The binder covers a patch on a glutaredoxin domain-containing protein from Acidithiobacillus, where two phenylalanines, a tyrosine and a cysteine lie among exposed backbone groups. Charged side chains flank the patch, with a glutamate and an arginine on one helix and another glutamate on a second.

Target sequence: MLTVPETDITIYTTPCCTDCEAIKRYLQELGFQYIEQDASLPGVAEALEKHYGFRSVPLTVIGESFFCGTFAEQKPRIDEALSRREL

The starting design, an 88-residue minibinder: SSPSERRVERLLEEIIREVRRLRDPELERMIERLRRNIREAIEKGNVKRVEEYAEMYLNAIKRAIKDGDIEKVRRLFRNFLETIRALQ

The two are predicted to dock like this:
């Protein structure tokens, strides 16, 4: 079992978002902790757009990298980001 | 070419035009990588998804330019390159 380092992961989600749930499940299966932000709440969507340029979800943030799109589209990017942050 | 492919070309040229006005060497070096990644994604059959992403990134880049935030423009452009490259 790989040692899970502390990695700052945030996922922006909305209710009833299948791809959001897929990403959360994937991170859980890998043993990574993450912060979930509900982008349907006031202020969160505005902050998301201000920081990253989009309101769309899921948006996964790992360190300085961010990924948009479906789980299938994000997965290779997530894998790369997590691999680089493990020592 | 299909209507979606023509729209992708128009969106891409607008993105490039907006970015070139900034005279930023890092952004300039990335333009040909973006063209290559988009061509490859279209060849894989992802033309409609490329169109959706191109519109999304154009809007975000234009807002960052209006805000004068060159670091955000660079971050968005790099993110766009990789988002398109990762399309299956």

Nothing here was tested at the bench: structures and changes in binding all come from computation.

The binder meets this surface with its third and fourth helices. Each variant is made from the current lead, initially the starting design, and compared with it. Edited residues always belong to the binder.

## Variant 1: R49T+R75I+E82K

R49, on helix 3, forms a salt bridge with target E73. On helix 4, R75 rests against target Y52 and F66 and hydrogen-bonds to the backbone of target E64, while E82 lies against target R77.

Predicted binding is greatly reduced, and no reliable pose emerges. Losing both arginines while placing a lysine near the target's arginine may spoil the charge pattern, but the three effects cannot be separated.

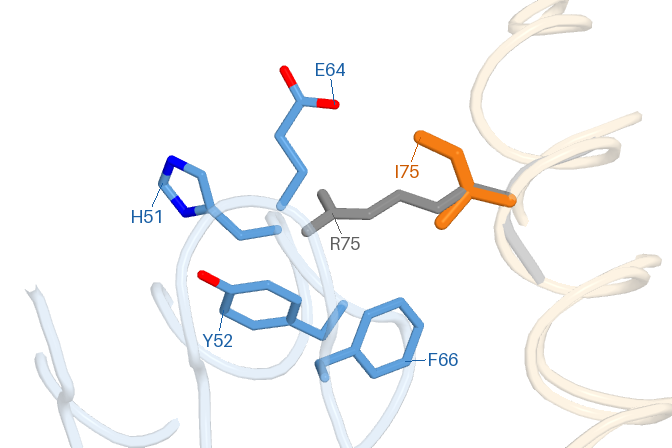
R75I laid onto the earlier design's pose near target H51, Y52, E64 and F66, with the old side chain gray, the new one orange and the target's residues blue. Dashes in these pictures mark polar contacts in a single prediction; some don't hold up in repeat predictions, and the text doesn't count them.

## Variant 2: L76A+E82Q+A86K

All three edits fall on helix 4, where L76 touches target F54, and E82 and A86 both touch target R77.

This variant ranks far lower, and its placement is uncertain. One possible cause is that an acid disappears and a positive charge arrives beside target R77; the smaller alanine may also leave a gap.

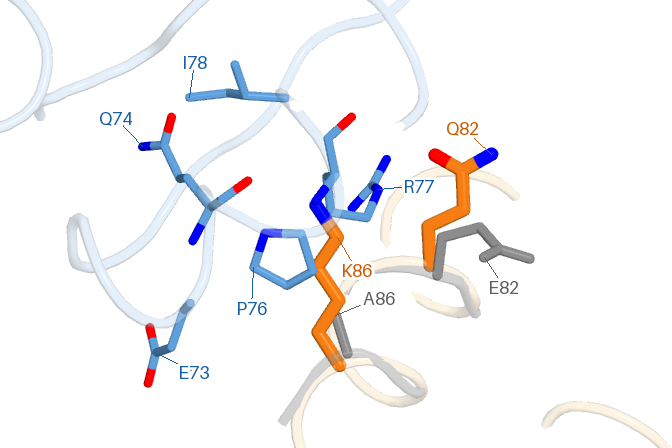
A86K and E82Q laid onto the earlier design's pose, with target E73, Q74, P76, R77 and I78.

## Variant 3: L76M

Here L76, the leucine against target F54, alone becomes a longer, more flexible methionine.

The result is inferior by the score. M76 reaches target Y52 and F66 as well as F54, and binder Y53 gains contact with target C68. However, binder R75 loses its contact with target Y52 and its backbone hydrogen bond. Methionine may be intruding on its neighbor's space, so touching more residues need not mean fitting better.

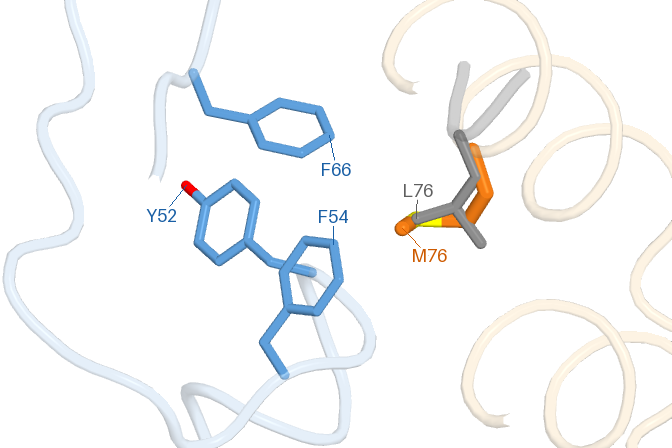
L76M with target Y52, F54 and F66.

## Variant 4: M56L+A60N+K72V

On helix 3, M56 lies against target F54 and C68, and A60 against target G53 and F54. K72, on helix 4, hydrogen-bonds to the backbone of target K50.

Predicted binding is improved, and this variant becomes the current lead. N60 hydrogen-bonds to the backbone of target G53, while L56 and V72 only graze the target. Binder R63 now leans on target R55 despite their shared charge, and binder D67 nears target E49, another like-charged pair. Binder R49 keeps its salt bridge with less packing, and R75 loses its contacts with target Y52 and E64.

Glycine leaves its backbone accessible, which makes the asparagine's hydrogen bond a plausible benefit, though no single edit can be credited.

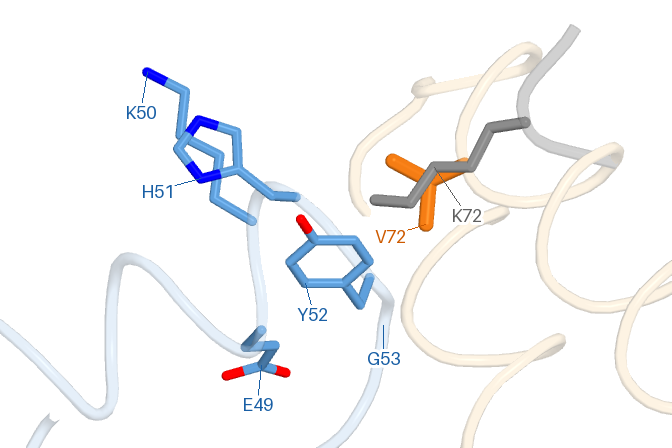
K72V with target E49, K50, H51, Y52 and G53.

## Variant 5: D69N

D69 sits in the loop between helices 3 and 4 and just brushes target K50. The edit keeps its shape and removes its charge.

The variant ranks higher and takes over as the current lead, carrying the three earlier edits with it. N69 is just as peripheral, but binder R75 regains contact with target Y52. The effect may be indirect, since the loop residue's own contacts do not explain it.

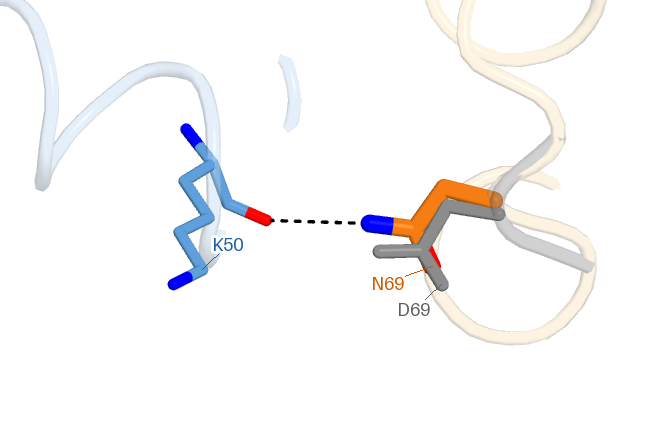
D69N with target K50.

## Variant 6: R49H+N60L+R63H

These edits change three polar residues on helix 3. R49 pairs with target E73, N60 and R63 both hydrogen-bond to the backbone of target G53, and R63 also pairs with target E49 and touches target R55.

By the score this variant is far inferior, and it has no dependable pose. Histidine is shorter than arginine and mostly neutral, and leucine's side chain cannot form hydrogen bonds, so several polar links are probably lost together.

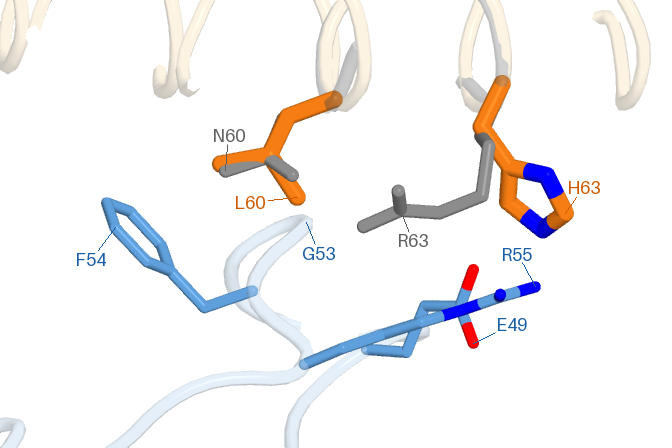
R63H and N60L laid onto the earlier design's pose, with target E49, G53, F54 and R55.

## Variant 7: N79E

N79, on helix 4, lies against target F66 and hydrogen-bonds to its backbone. The edit puts a longer, acidic side chain there.

Predicted binding is sharply reduced. E79 touches target S65 and F66 and forms a salt bridge with target R77, and binder R85 gains one with target E80, but the backbone hydrogen bond is gone. Asparagine can donate a hydrogen bond and charged glutamate cannot, which suggests that this link matters more than the added charge pairs.

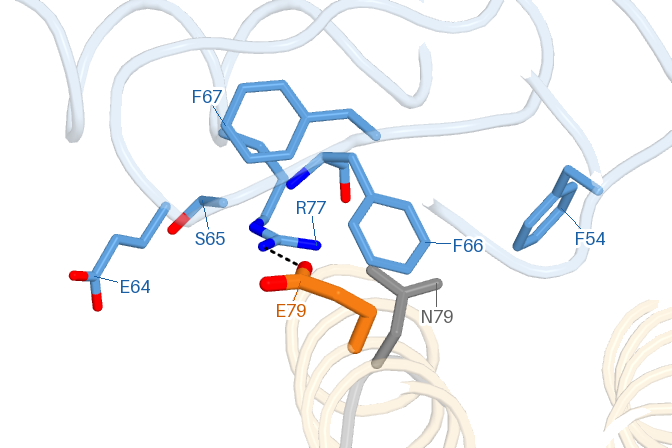
N79E with target F54, E64, S65, F66, F67 and R77.

## Variant 8: R49E+Y53M+A86R

R49 and Y53 both engage target E73 from helix 3, through a salt bridge and a hydrogen bond respectively. A86, on helix 4, touches target R77.

The combination ranks much lower and cannot be placed with confidence. It sets an acid opposite the target's glutamate, removes the tyrosine hydroxyl and brings an arginine toward another arginine. Any of these could contribute.

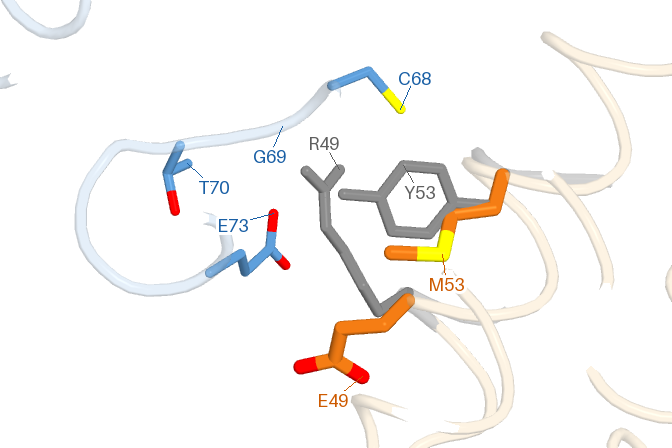
Y53M and R49E laid onto the earlier design's pose, with target C68, G69, T70 and E73.

## Variant 9: R75H

In the current lead, R75 lies along target Y52 and F66 and hydrogen-bonds to the backbone of target H51. This edit substitutes a compact ring.

Predicted binding is much reduced. H75 keeps only the contact with target F66, and binder R63 loses its hydrogen bond to target G53. Histidine probably lacks the reach to cover both aromatic rings and still meet the backbone.

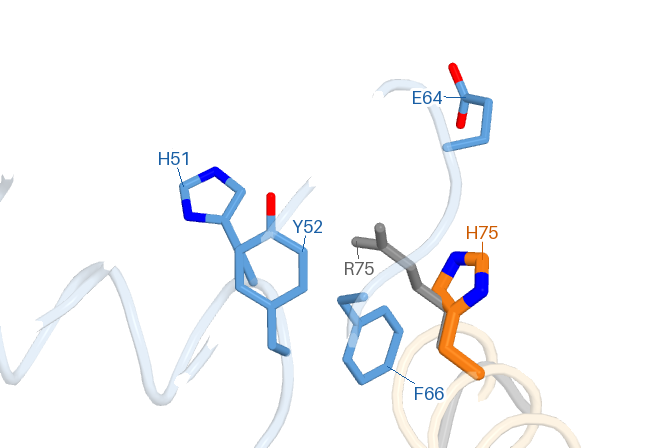
R75H with target H51, Y52, E64 and F66.

## Variant 10: N60S+R75E+L76R

N60 hydrogen-bonds to target G53, R75 spans target H51, Y52 and F66, and L76 rests on target G53 and F54.

The variant is greatly inferior by the score, and the binder shifts. R76 takes over the former contacts of R75, leaving E75 scarcely engaged, while S60 hydrogen-bonds to the backbone of target Y52. Binder Y53 and L56 gain contacts, but Y57 leaves target C68 and R63 loses its hydrogen bond to target G53. Supplying the arginine from the next position seems to pull the rest of the interface out of register, although three edits act at once.

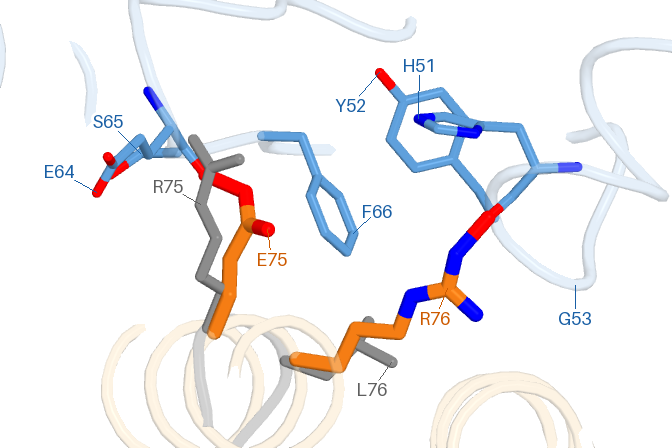
L76R and R75E, with the old binder laid onto the new pose, beside target H51, Y52, G53, E64, S65 and F66.

## Variant 11: E82D

E82, on helix 4, makes only glancing contact with target R77 in the current lead. Aspartate keeps the charge on a shorter side chain.

Predicted binding is essentially unchanged, and the edit is not kept. D82 is similarly marginal, so side-chain length probably matters little here.

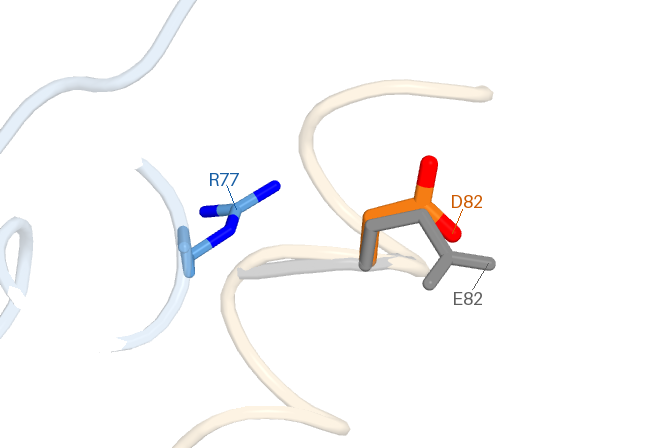
E82D with target R77.

## Variant 12: L76N

This edit replaces L76, which lies on target G53 and F54, with a polar residue of similar size.

The variant ranks about level with the current lead, which stays in place. N76 hydrogen-bonds to the backbone of target Y52, perhaps offsetting the lost leucine packing and a lost contact between binder Y57 and target C68. Taken with the methionine result, this suggests that size matters more than hydrophobicity at this position.

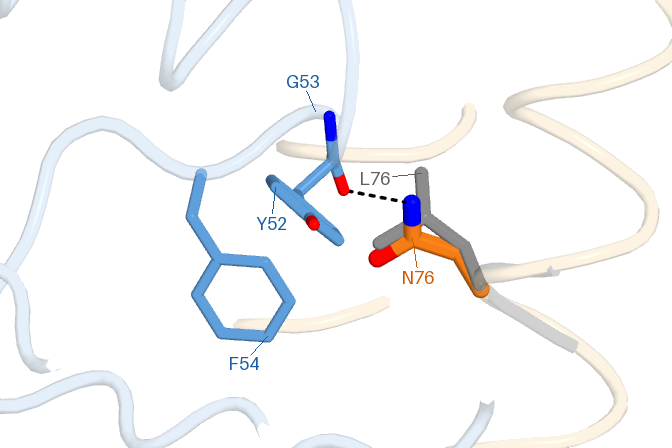
L76N with target Y52, G53 and F54.

## Variant 13: R75W

Tryptophan now replaces R75, offering a large aromatic face where the arginine meets target Y52, F66 and the backbone of H51.

Predicted binding is heavily reduced, with no trustworthy pose. Aromatic neighbors alone do not appear to make this a site for a ring, which may be too rigid to follow the arginine's path.

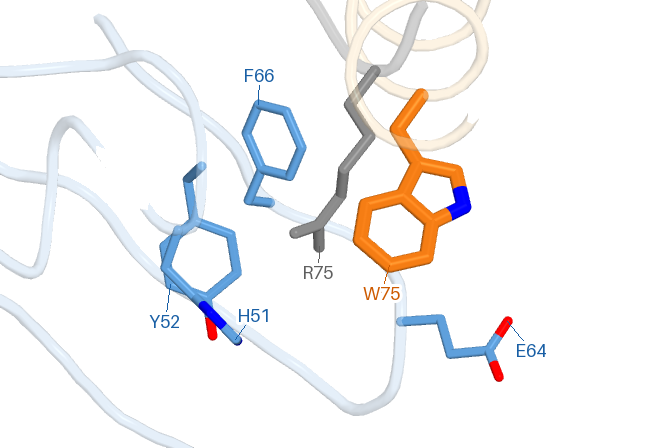
R75W with target H51, Y52, E64 and F66.

## Variant 14: R75T

The same arginine, with its contacts to target H51, Y52 and F66, becomes a small, polar threonine.

This ranks far below the current lead. Like histidine, T75 touches only target F66. The three single edits here suggest a need for arginine's combination of length, flexibility and a positive, hydrogen-bonding tip.

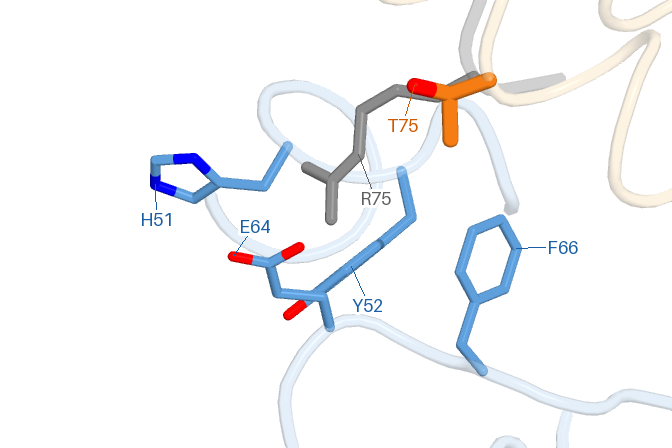
R75T with target H51, Y52, E64 and F66.

## Variant 15: R49Y+R63I+V72S

R49 and R63 form salt bridges with target E73 and E49 respectively, and R63 also reaches target G53 and R55. V72 skims target residues K50 through G53.

The design is markedly inferior by the score, and its pose is unresolved. As in variant 6, both helix 3 arginines are removed. Their loss is a likelier cause than the change at the lightly engaged valine, but this remains an inference.

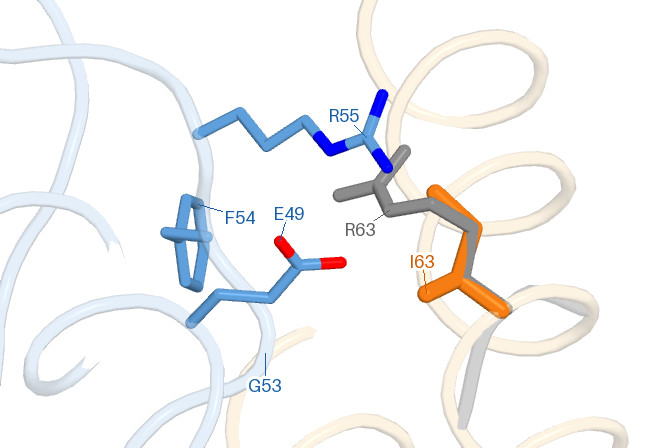
R63I laid onto the earlier design's pose, with target E49, G53, F54 and R55.

## Variant 16: N79V

Valine replaces N79, the residue that touches target F66 and hydrogen-bonds to its backbone.

Predicted binding is strongly reduced, and no convincing pose is found. Valine's side chain, like glutamate's, cannot donate a hydrogen bond, which again points to the amide. Its branched shape may also suit the helix poorly.

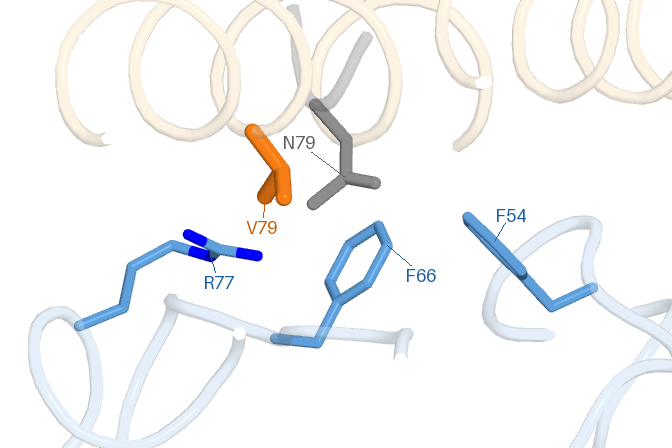
N79V with target F54, F66 and R77.

## Variant 17: Y57I

Y57, on helix 3, covers target F54 and C68. Isoleucine remains hydrophobic but gives up the ring and its hydroxyl.

The variant ranks far lower and lacks a reliable placement. The broad tyrosine probably covers this patch in a way that a shorter, branched side chain cannot.

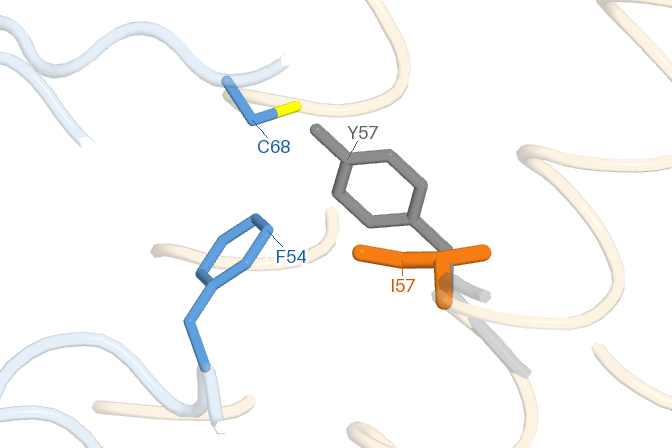
Y57I with target F54 and C68.

## The final design and the target's preferences

The best design is variant 5, which carries M56L+A60N+D69N+K72V. It ranks far higher than the starting design, and its interface is predicted with confidence.

Final sequence: SSPSERRVERLLEEIIREVRRLRDPELERMIERLRRNIREAIEKGNVKRVEEYAELYLNNIKRAIKDGNIEVVRRLFRNFLETIRALQ

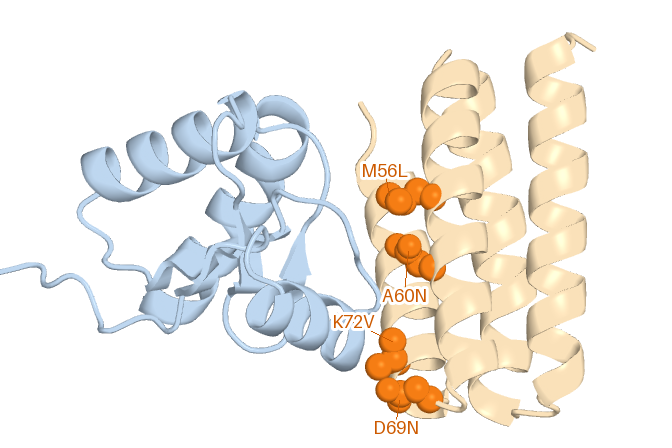
The whole final complex, with the target pale blue, the binder pale orange and the side chains that differ from the start as orange spheres.

The predictions favor a binder that covers the target's aromatic patch while hydrogen-bonding to the backbone around it. Single edits give the clearest support to three binder residues: tyrosine at 57 over target F54 and C68, arginine at 75 across target Y52 and F66, and asparagine at 79 against the backbone of target F66.

The favored design also has binder R49 and Y53 facing target E73, R63 facing target E49, and N60 at the backbone of target G53, though these positions were only changed in combinations. Binder position 76 accepts leucine or asparagine, 82 accepts either acid, and loop position 69 does better with asparagine than aspartate.

The predictions argue against a longer side chain at binder position 76 and against trading a backbone hydrogen bond for a salt bridge at 79. More tentatively, they disfavor removing the helix 3 arginines or adding positive charge near target R77.